Biochemist: The target is hemerythrin from Intrasporangium chromatireducens.

Target sequence: MVDTTRLAATLSSQHETIRRLLAGVRDTAGDERRLAFDAFSKFLAAHEGIEVEAMHTPVRDVLADPDVARSRIHEETTALLAMAHLEGMDVDGLDFVDAFDELSTSVTDHAAAEEGEELPAIAARLGQADVDRIQQALEAVPRLAELTPEGATTFAARVDAVRGTVAGA

Starting minibinder: MSKELMEEAKEEARELVVFHAKFEEVTEENFDEVADFIYYLIEFFFRVKLTDDDKAQLKKAMYEEAKKL

Here is the predicted structure of the unmutated complex.
Amino acid sequence: MVDTTRLAATLSSQHETIRRLLAGVRDTAGDERRLAFDAFSKFLAAHEGIEVEAMHTPVRDVLADPDVARSRIHEETTALLAMAHLEGMDVDGLDFVDAFDELSTSVTDHAAAEEGEELPAIAARLGQADVDRIQQALEAVPRLAELTPEGATTFAARVDAVRGTVAGA
Amino acid sequence: MSKELMEEAKEEARELVVFHAKFEEVTEENFDEVADFIYYLIEFFFRVKLTDDDKAQLKKAMYEEAKKL
């Protein structure tokens, strides 16, 4: 039996951090909201970049249900597209507030799907070495979120930079 | 790219055009810029490198979807 206890705890902890950062954006305005959004953007980029390279790729290769894999891809692509628009918006505008609320719901639902659907699939279909590798990659997320890669001033560029540190590609 | 994966990519590209329209109207003037970003998203998340022919197929699917908006 593959042991995913540590992986589940790490993933849950990072998802709780994301929920706290989302609330930080929701509950502030003006300059404070811009700072909260920047902090959220940095952590989300690190979290998503690591997940794409370390978790979603191996899971996608062994999933029995391609619709689950497709749903995760769609959630991630729309999140990245939404972030690309949001980061250039006036954080006090109604368009920002509405779009951010929708993103917040989507990110929250995506996190729940990872814990409720992907973790069981990982436990069932991957070996302990793969689980440990994913765990080790996820442990870097808080550190990567604090880095300021040269030239990575957009959400998409930060995600790319994070992916590069894991994939070796 | 396999035919199966191309059909998945086309469907995702169509959905992304619709999603983009939530933020900014898709027009004849900006369509090329919209498509360029969606190529990036497809390459990134499907882990593929799109050839010019792949892009032409995706662009056609996206354009047809944009006309419905």

Structural biologist: All structures and binding outcomes here are computed predictions, not laboratory measurements.

Biochemist: The binder's L5, in helix 1, has no steady target contact. Does L5->E make binding less effective?

Structural biologist: No, it is predicted to be more effective, and this candidate becomes the incumbent. E5 makes no steady contact either, so the benefit may be indirect: binder E8 gains a salt bridge with target R70.

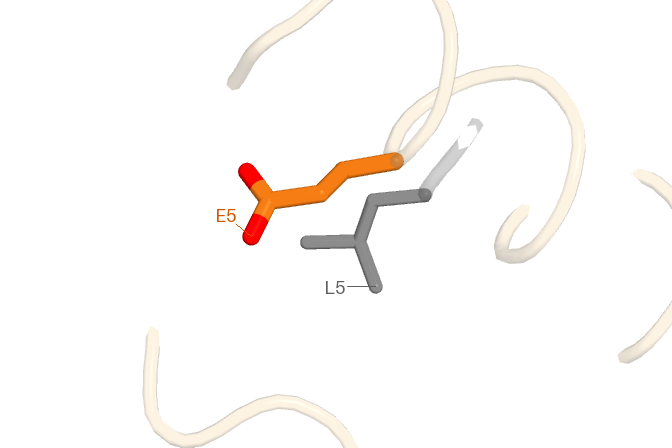
L5->E, with the old side chain gray and the new orange; target residues, otherwise blue, are too distant to appear. Each close-up shows one of several predicted models, with close polar atoms joined by dashes; the text goes by what most predictions agree on, which may be fewer bonds.

Biochemist: In helix 1, F23 rests on target L81, A82 and H85, while loop residue E24 grazes H85. Which binds more strongly, F23->D with E24->Y or the incumbent?

Structural biologist: The incumbent, by a wide predicted margin. Y24 touches H85 and hydrogen-bonds to its backbone, but D23 sits near target E102. Charge repulsion and lost packing may both contribute.

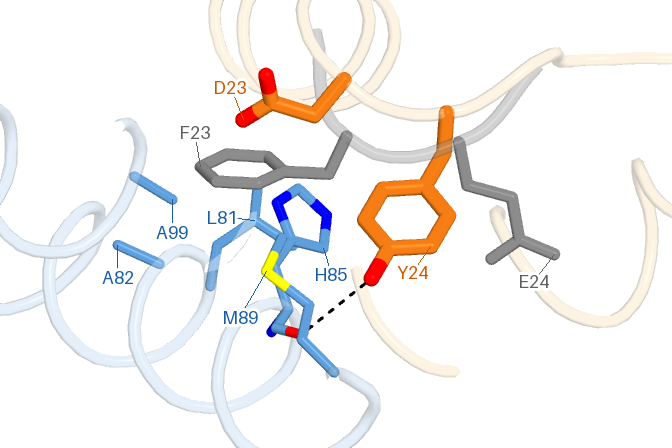
F23->D and E24->Y beside target L81, A82 and H85.

Biochemist: L16 in helix 1 touches target T77 and L81; F45 in helix 2 touches target R70, I73 and H74. Does L16->F with F45->I at least match the incumbent?

Structural biologist: No, it falls far short in the model. F16 keeps the same partners, while I45 meets I73 and T77. Altered shapes may disturb the packing, but this pair cannot apportion blame.

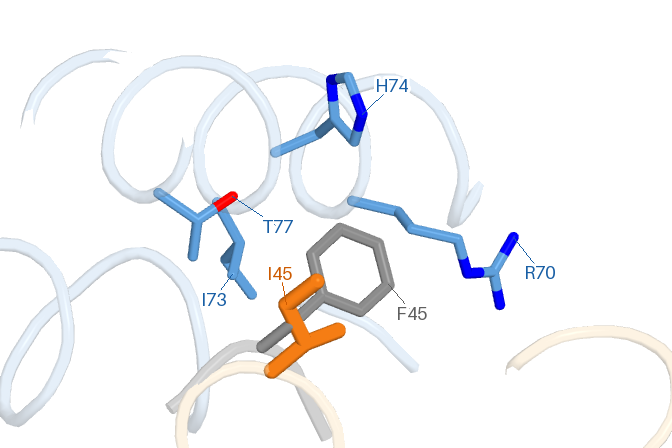
F45->I beside target R70, I73, H74 and T77.

Biochemist: F37 in helix 2 lies against target L81 and A84. Does F37->L strengthen the hold?

Structural biologist: No, predicted binding gets much weaker. L37 reaches only L81, and binder Y40 loses target A156 and D160. The larger ring probably supports both patches.

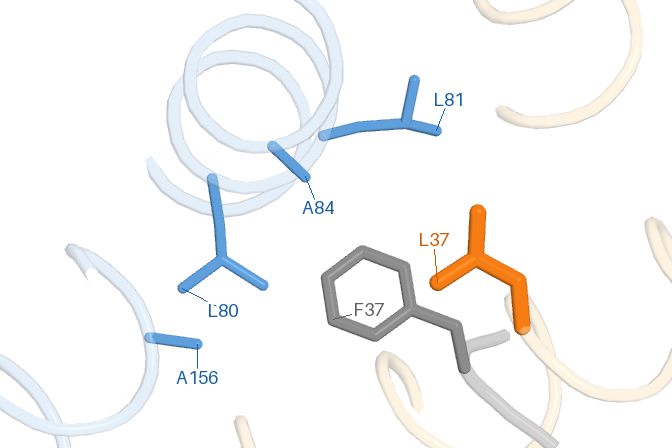
F37->L beside target L80, L81, A84 and A156.

Biochemist: E15 in helix 1 just brushes target H74. Is E15->Q a gain in affinity?

Structural biologist: No, computed affinity drops. Q15 packs against H74 and hydrogen-bonds to it, but binder Y40 loses target D160, which may outweigh that gain.

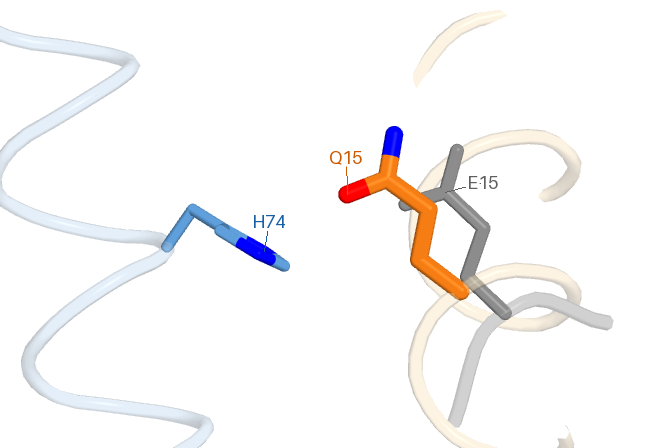
E15->Q beside target H74.

Biochemist: Return to F45, against target R70, I73 and H74. How does F45->I alone affect engagement?

Structural biologist: It weakens modelled engagement. I45 retains only I73, perhaps because its branched side chain lacks reach. The larger loss for the earlier pair suggests L16->F also hurts there.

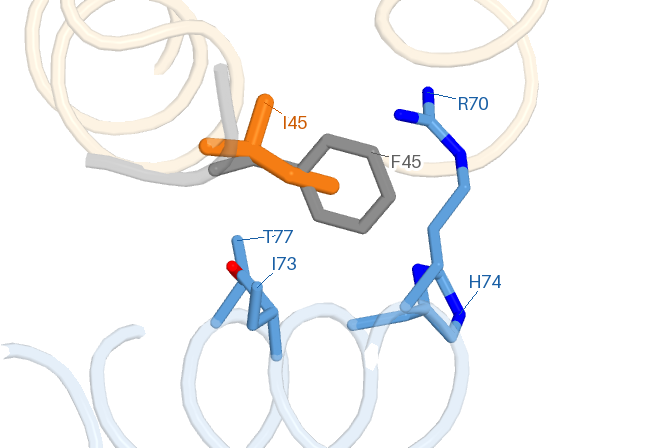
F45->I beside target R70, I73, H74 and T77.

Biochemist: Does F23->K, replacing the ring on target L81, A82 and H85, make the binder less effective?

Structural biologist: Yes, according to the prediction. K23 keeps H85 and forms a salt bridge with target E102, which apparently cannot repay the lost hydrophobic packing.

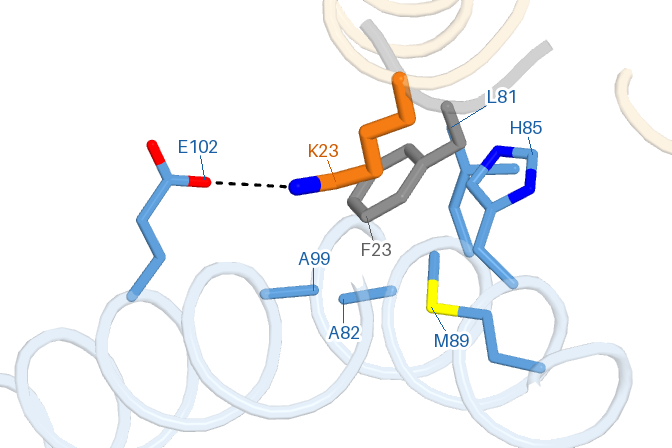
F23->K beside target L81, A82, H85 and E102.

Biochemist: L41 in helix 2 nestles against target T77, L80 and L81. How does L41->H rank against the incumbent?

Structural biologist: The incumbent is expected to bind far more strongly. This candidate cannot be placed reliably, so its contacts are unknown. Polar histidine plausibly suits this greasy patch poorly.

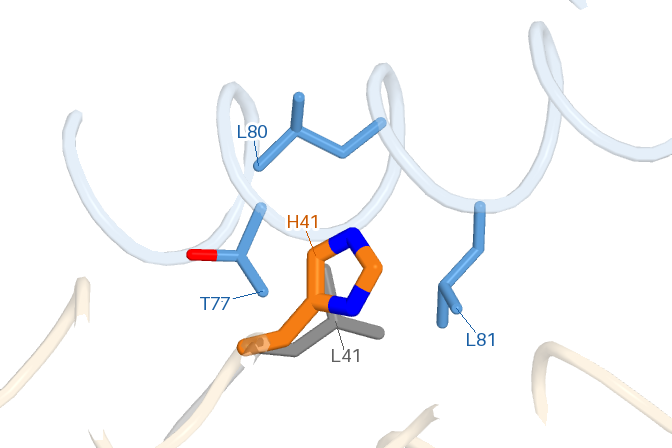
L41->H beside target T77, L80 and L81.

Biochemist: In helix 2, Y40 touches target A156 and hydrogen-bonds to D160, while binder F46 has no steady partner. Is Y40->V with F46->E at least as good as the incumbent?

Structural biologist: No, it is predicted to be far worse. E46 gains a salt bridge with target R60, but V40 has no lasting contact. Losing tyrosine's reach may matter, though neither change is isolated.

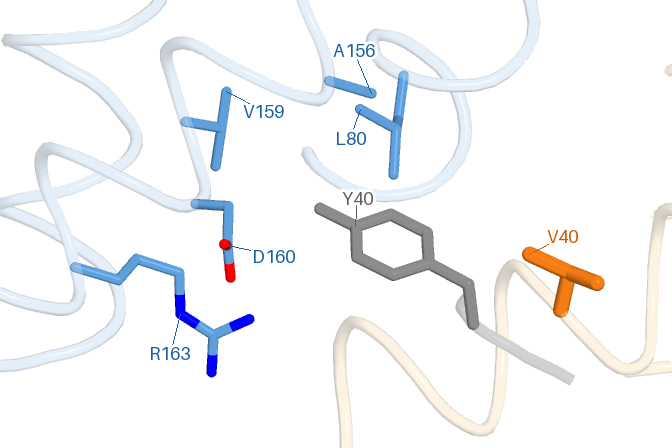
Y40->V beside target L80, A156 and D160.

Biochemist: In the binder's loops, E25 has no steady contact, while R47 forms a salt bridge with target E53 and touches T57. Does E25->K with R47->H strengthen the hold?

Structural biologist: Yes, modelled binding strengthens, and both changes carry forward. H47 hydrogen-bonds to E53 and keeps T57, K25 stays unengaged, and binder F45 gains target T77. The fit may be better, but neither change can take sole credit.

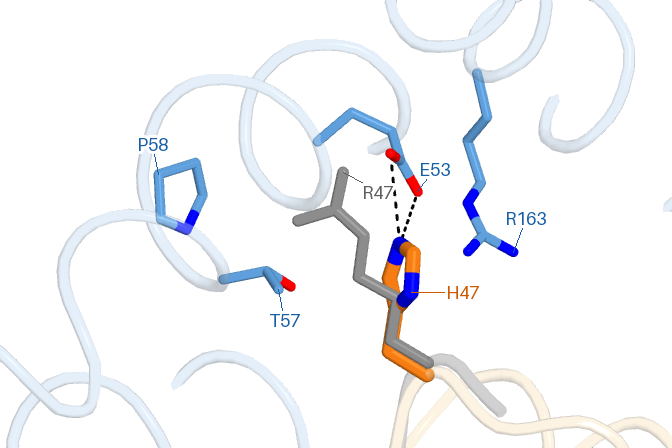
R47->H beside target E53 and T57.

Biochemist: The binder's L16 now rests on target T77. Does L16->T improve affinity?

Structural biologist: No, predicted affinity falls sharply. T16 still touches T77, but binder F44 loses target E76 and T77. Threonine is smaller and less favorable in helices, which may unsettle the packing.

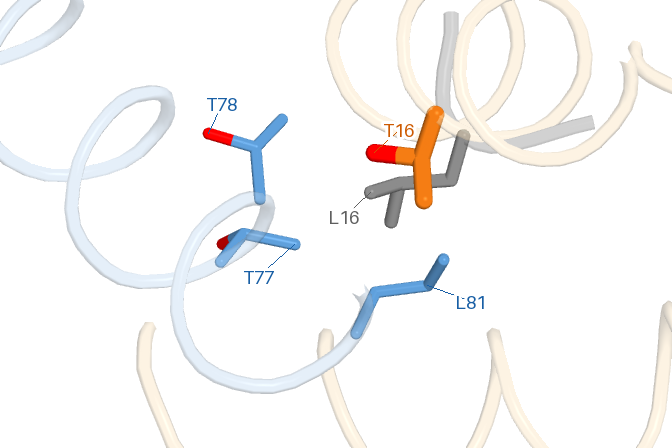
L16->T beside target T77, T78 and L81.

Biochemist: E15 still only skims target H74. What does E15->L do to engagement?

Structural biologist: It greatly weakens it in the model. L15 also skims H74, so contacts offer little explanation. Since glutamine loses too, the negative charge may matter.

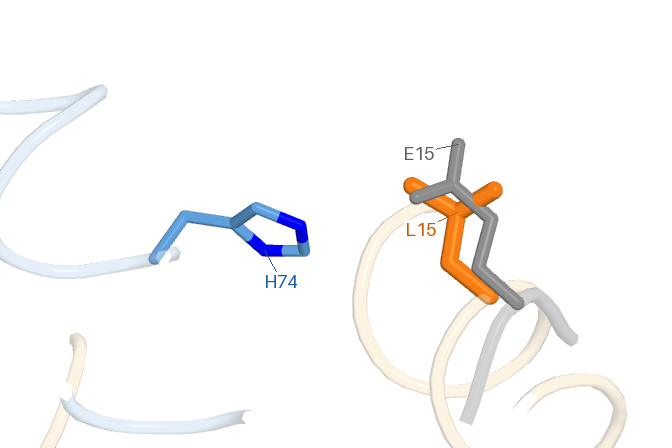
E15->L beside target H74.

Biochemist: Y40 now lies on target L80, A156 and D160, hydrogen-bonding to the last. Does Y40->D make binding less effective?

Structural biologist: Yes, the predicted loss is large. D40 makes no stable contact. Like valine, it probably lacks the reach, and its charge may be unwelcome near D160.

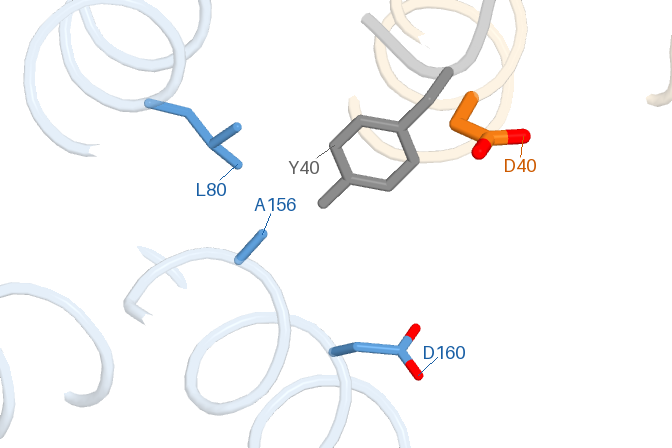
Y40->D beside target L80, A156 and D160.

Biochemist: L41 contacts target T77, L80 and L81. Which binds more strongly, L41->M or the incumbent?

Structural biologist: The prediction heavily favors the incumbent. M41 keeps both leucines but loses T77, and binder Y40 and F44 also shed contacts. Leucine's shape seems to matter beyond its hydrophobicity.

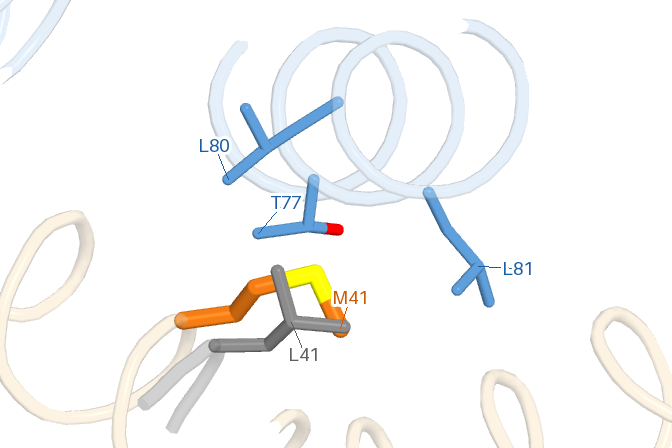
L41->M beside target T77, L80 and L81.

Biochemist: F45 now meets target R70, H74 and T77. Does F45->Q clear the incumbent's bar?

Structural biologist: Yes, it surpasses it in predicted binding and becomes the incumbent. Q45 lies against target I73, H74 and T77 and hydrogen-bonds to T77. A long, neutral amide likely suits this partly polar surface.

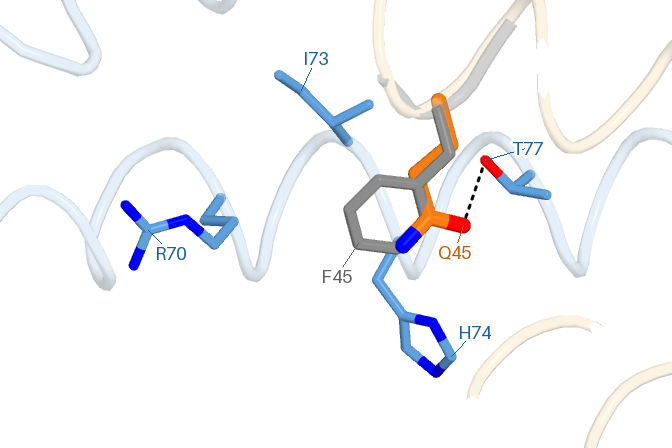
F45->Q beside target R70, I73, H74 and T77.

Biochemist: With Q45 so placed and binder L16 on target T77, does L16->R with Q45->S tighten the hold?

Structural biologist: No, computed binding weakens. R16 hydrogen-bonds to target H74, T77 and T78, but S45 scarcely reaches target R60, I73 and T77. Serine's shortness or the cost of burying arginine could be responsible.

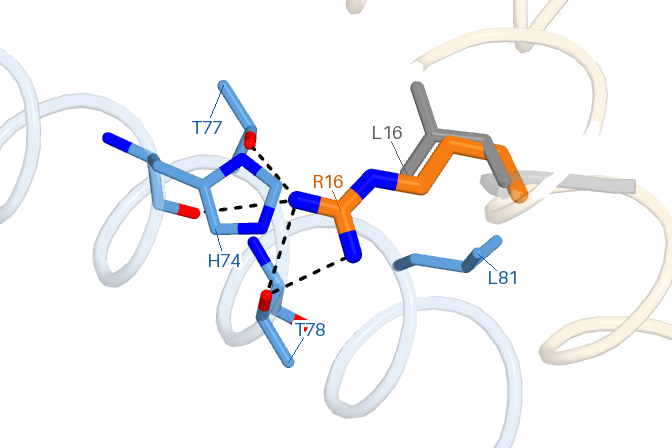
L16->R beside target H74, T77, T78 and L81.

Biochemist: E12 in helix 1 hydrogen-bonds to target H74; F44 in helix 2 spans target V52, E76, T77, L80 and R163. Does E12->A with F44->M raise affinity?

Structural biologist: No, expected affinity declines. A12 loses the hydrogen bond, and M44 loses V52 and E76. Either loss could account for it.

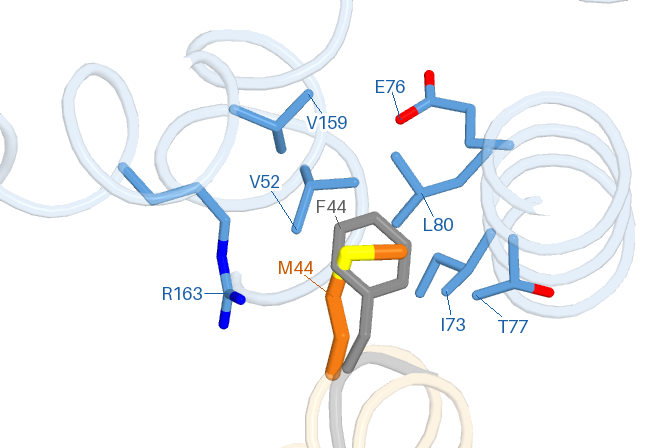
F44->M beside target V52, E76, T77, L80 and R163.

Biochemist: F19 in helix 1 covers target T78, L81 and A82. How does F19->Y alter engagement?

Structural biologist: Predicted engagement is about the same, so the incumbent stays. Y19 covers the same residues, suggesting that the ring does the work and the hydroxyl adds little.

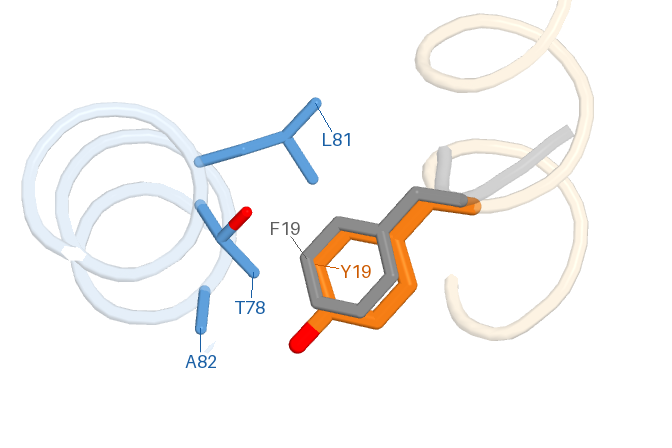
F19->Y beside target T78, L81 and A82.

Biochemist: Which design is best overall?

Structural biologist: The one carrying L5->E, E25->K, F45->Q and R47->H. It has a confidently modelled interface and is predicted to bind far better than the start.

Final sequence: MSKEEMEEAKEEARELVVFHAKFEKVTEENFDEVADFIYYLIEFQFHVKLTDDDKAQLKKAMYEEAKKL

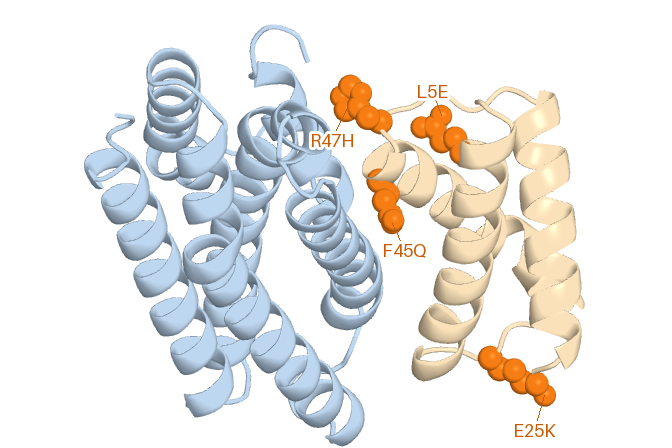
The final complex, with the target pale blue, the binder pale orange and side chains that differ from the start as orange spheres.

Biochemist: What does this target want from a binder?

Structural biologist: The predictions favor closely fitted hydrophobic groups around target T77, L80, L81 and A82. On the binder, that means leucines at 16 and 41, phenylalanines at 23 and 37, and phenylalanine or tyrosine at 19. They also favor side chains that both pack and hydrogen-bond: Y40 against target D160, and Q45 against target T77.

Binder E12, F44 and H47 look worth keeping, though the evidence comes from paired changes, and E15 is preferred despite its slight contact. Binder H20 and K22 add polar links to target H85 and E102, respectively, but neither is varied here.

The predictions disfavor shrinking, reshaping or charging the central hydrophobic side chains. A new salt bridge or hydrogen bond generally does not make up for lost packing there.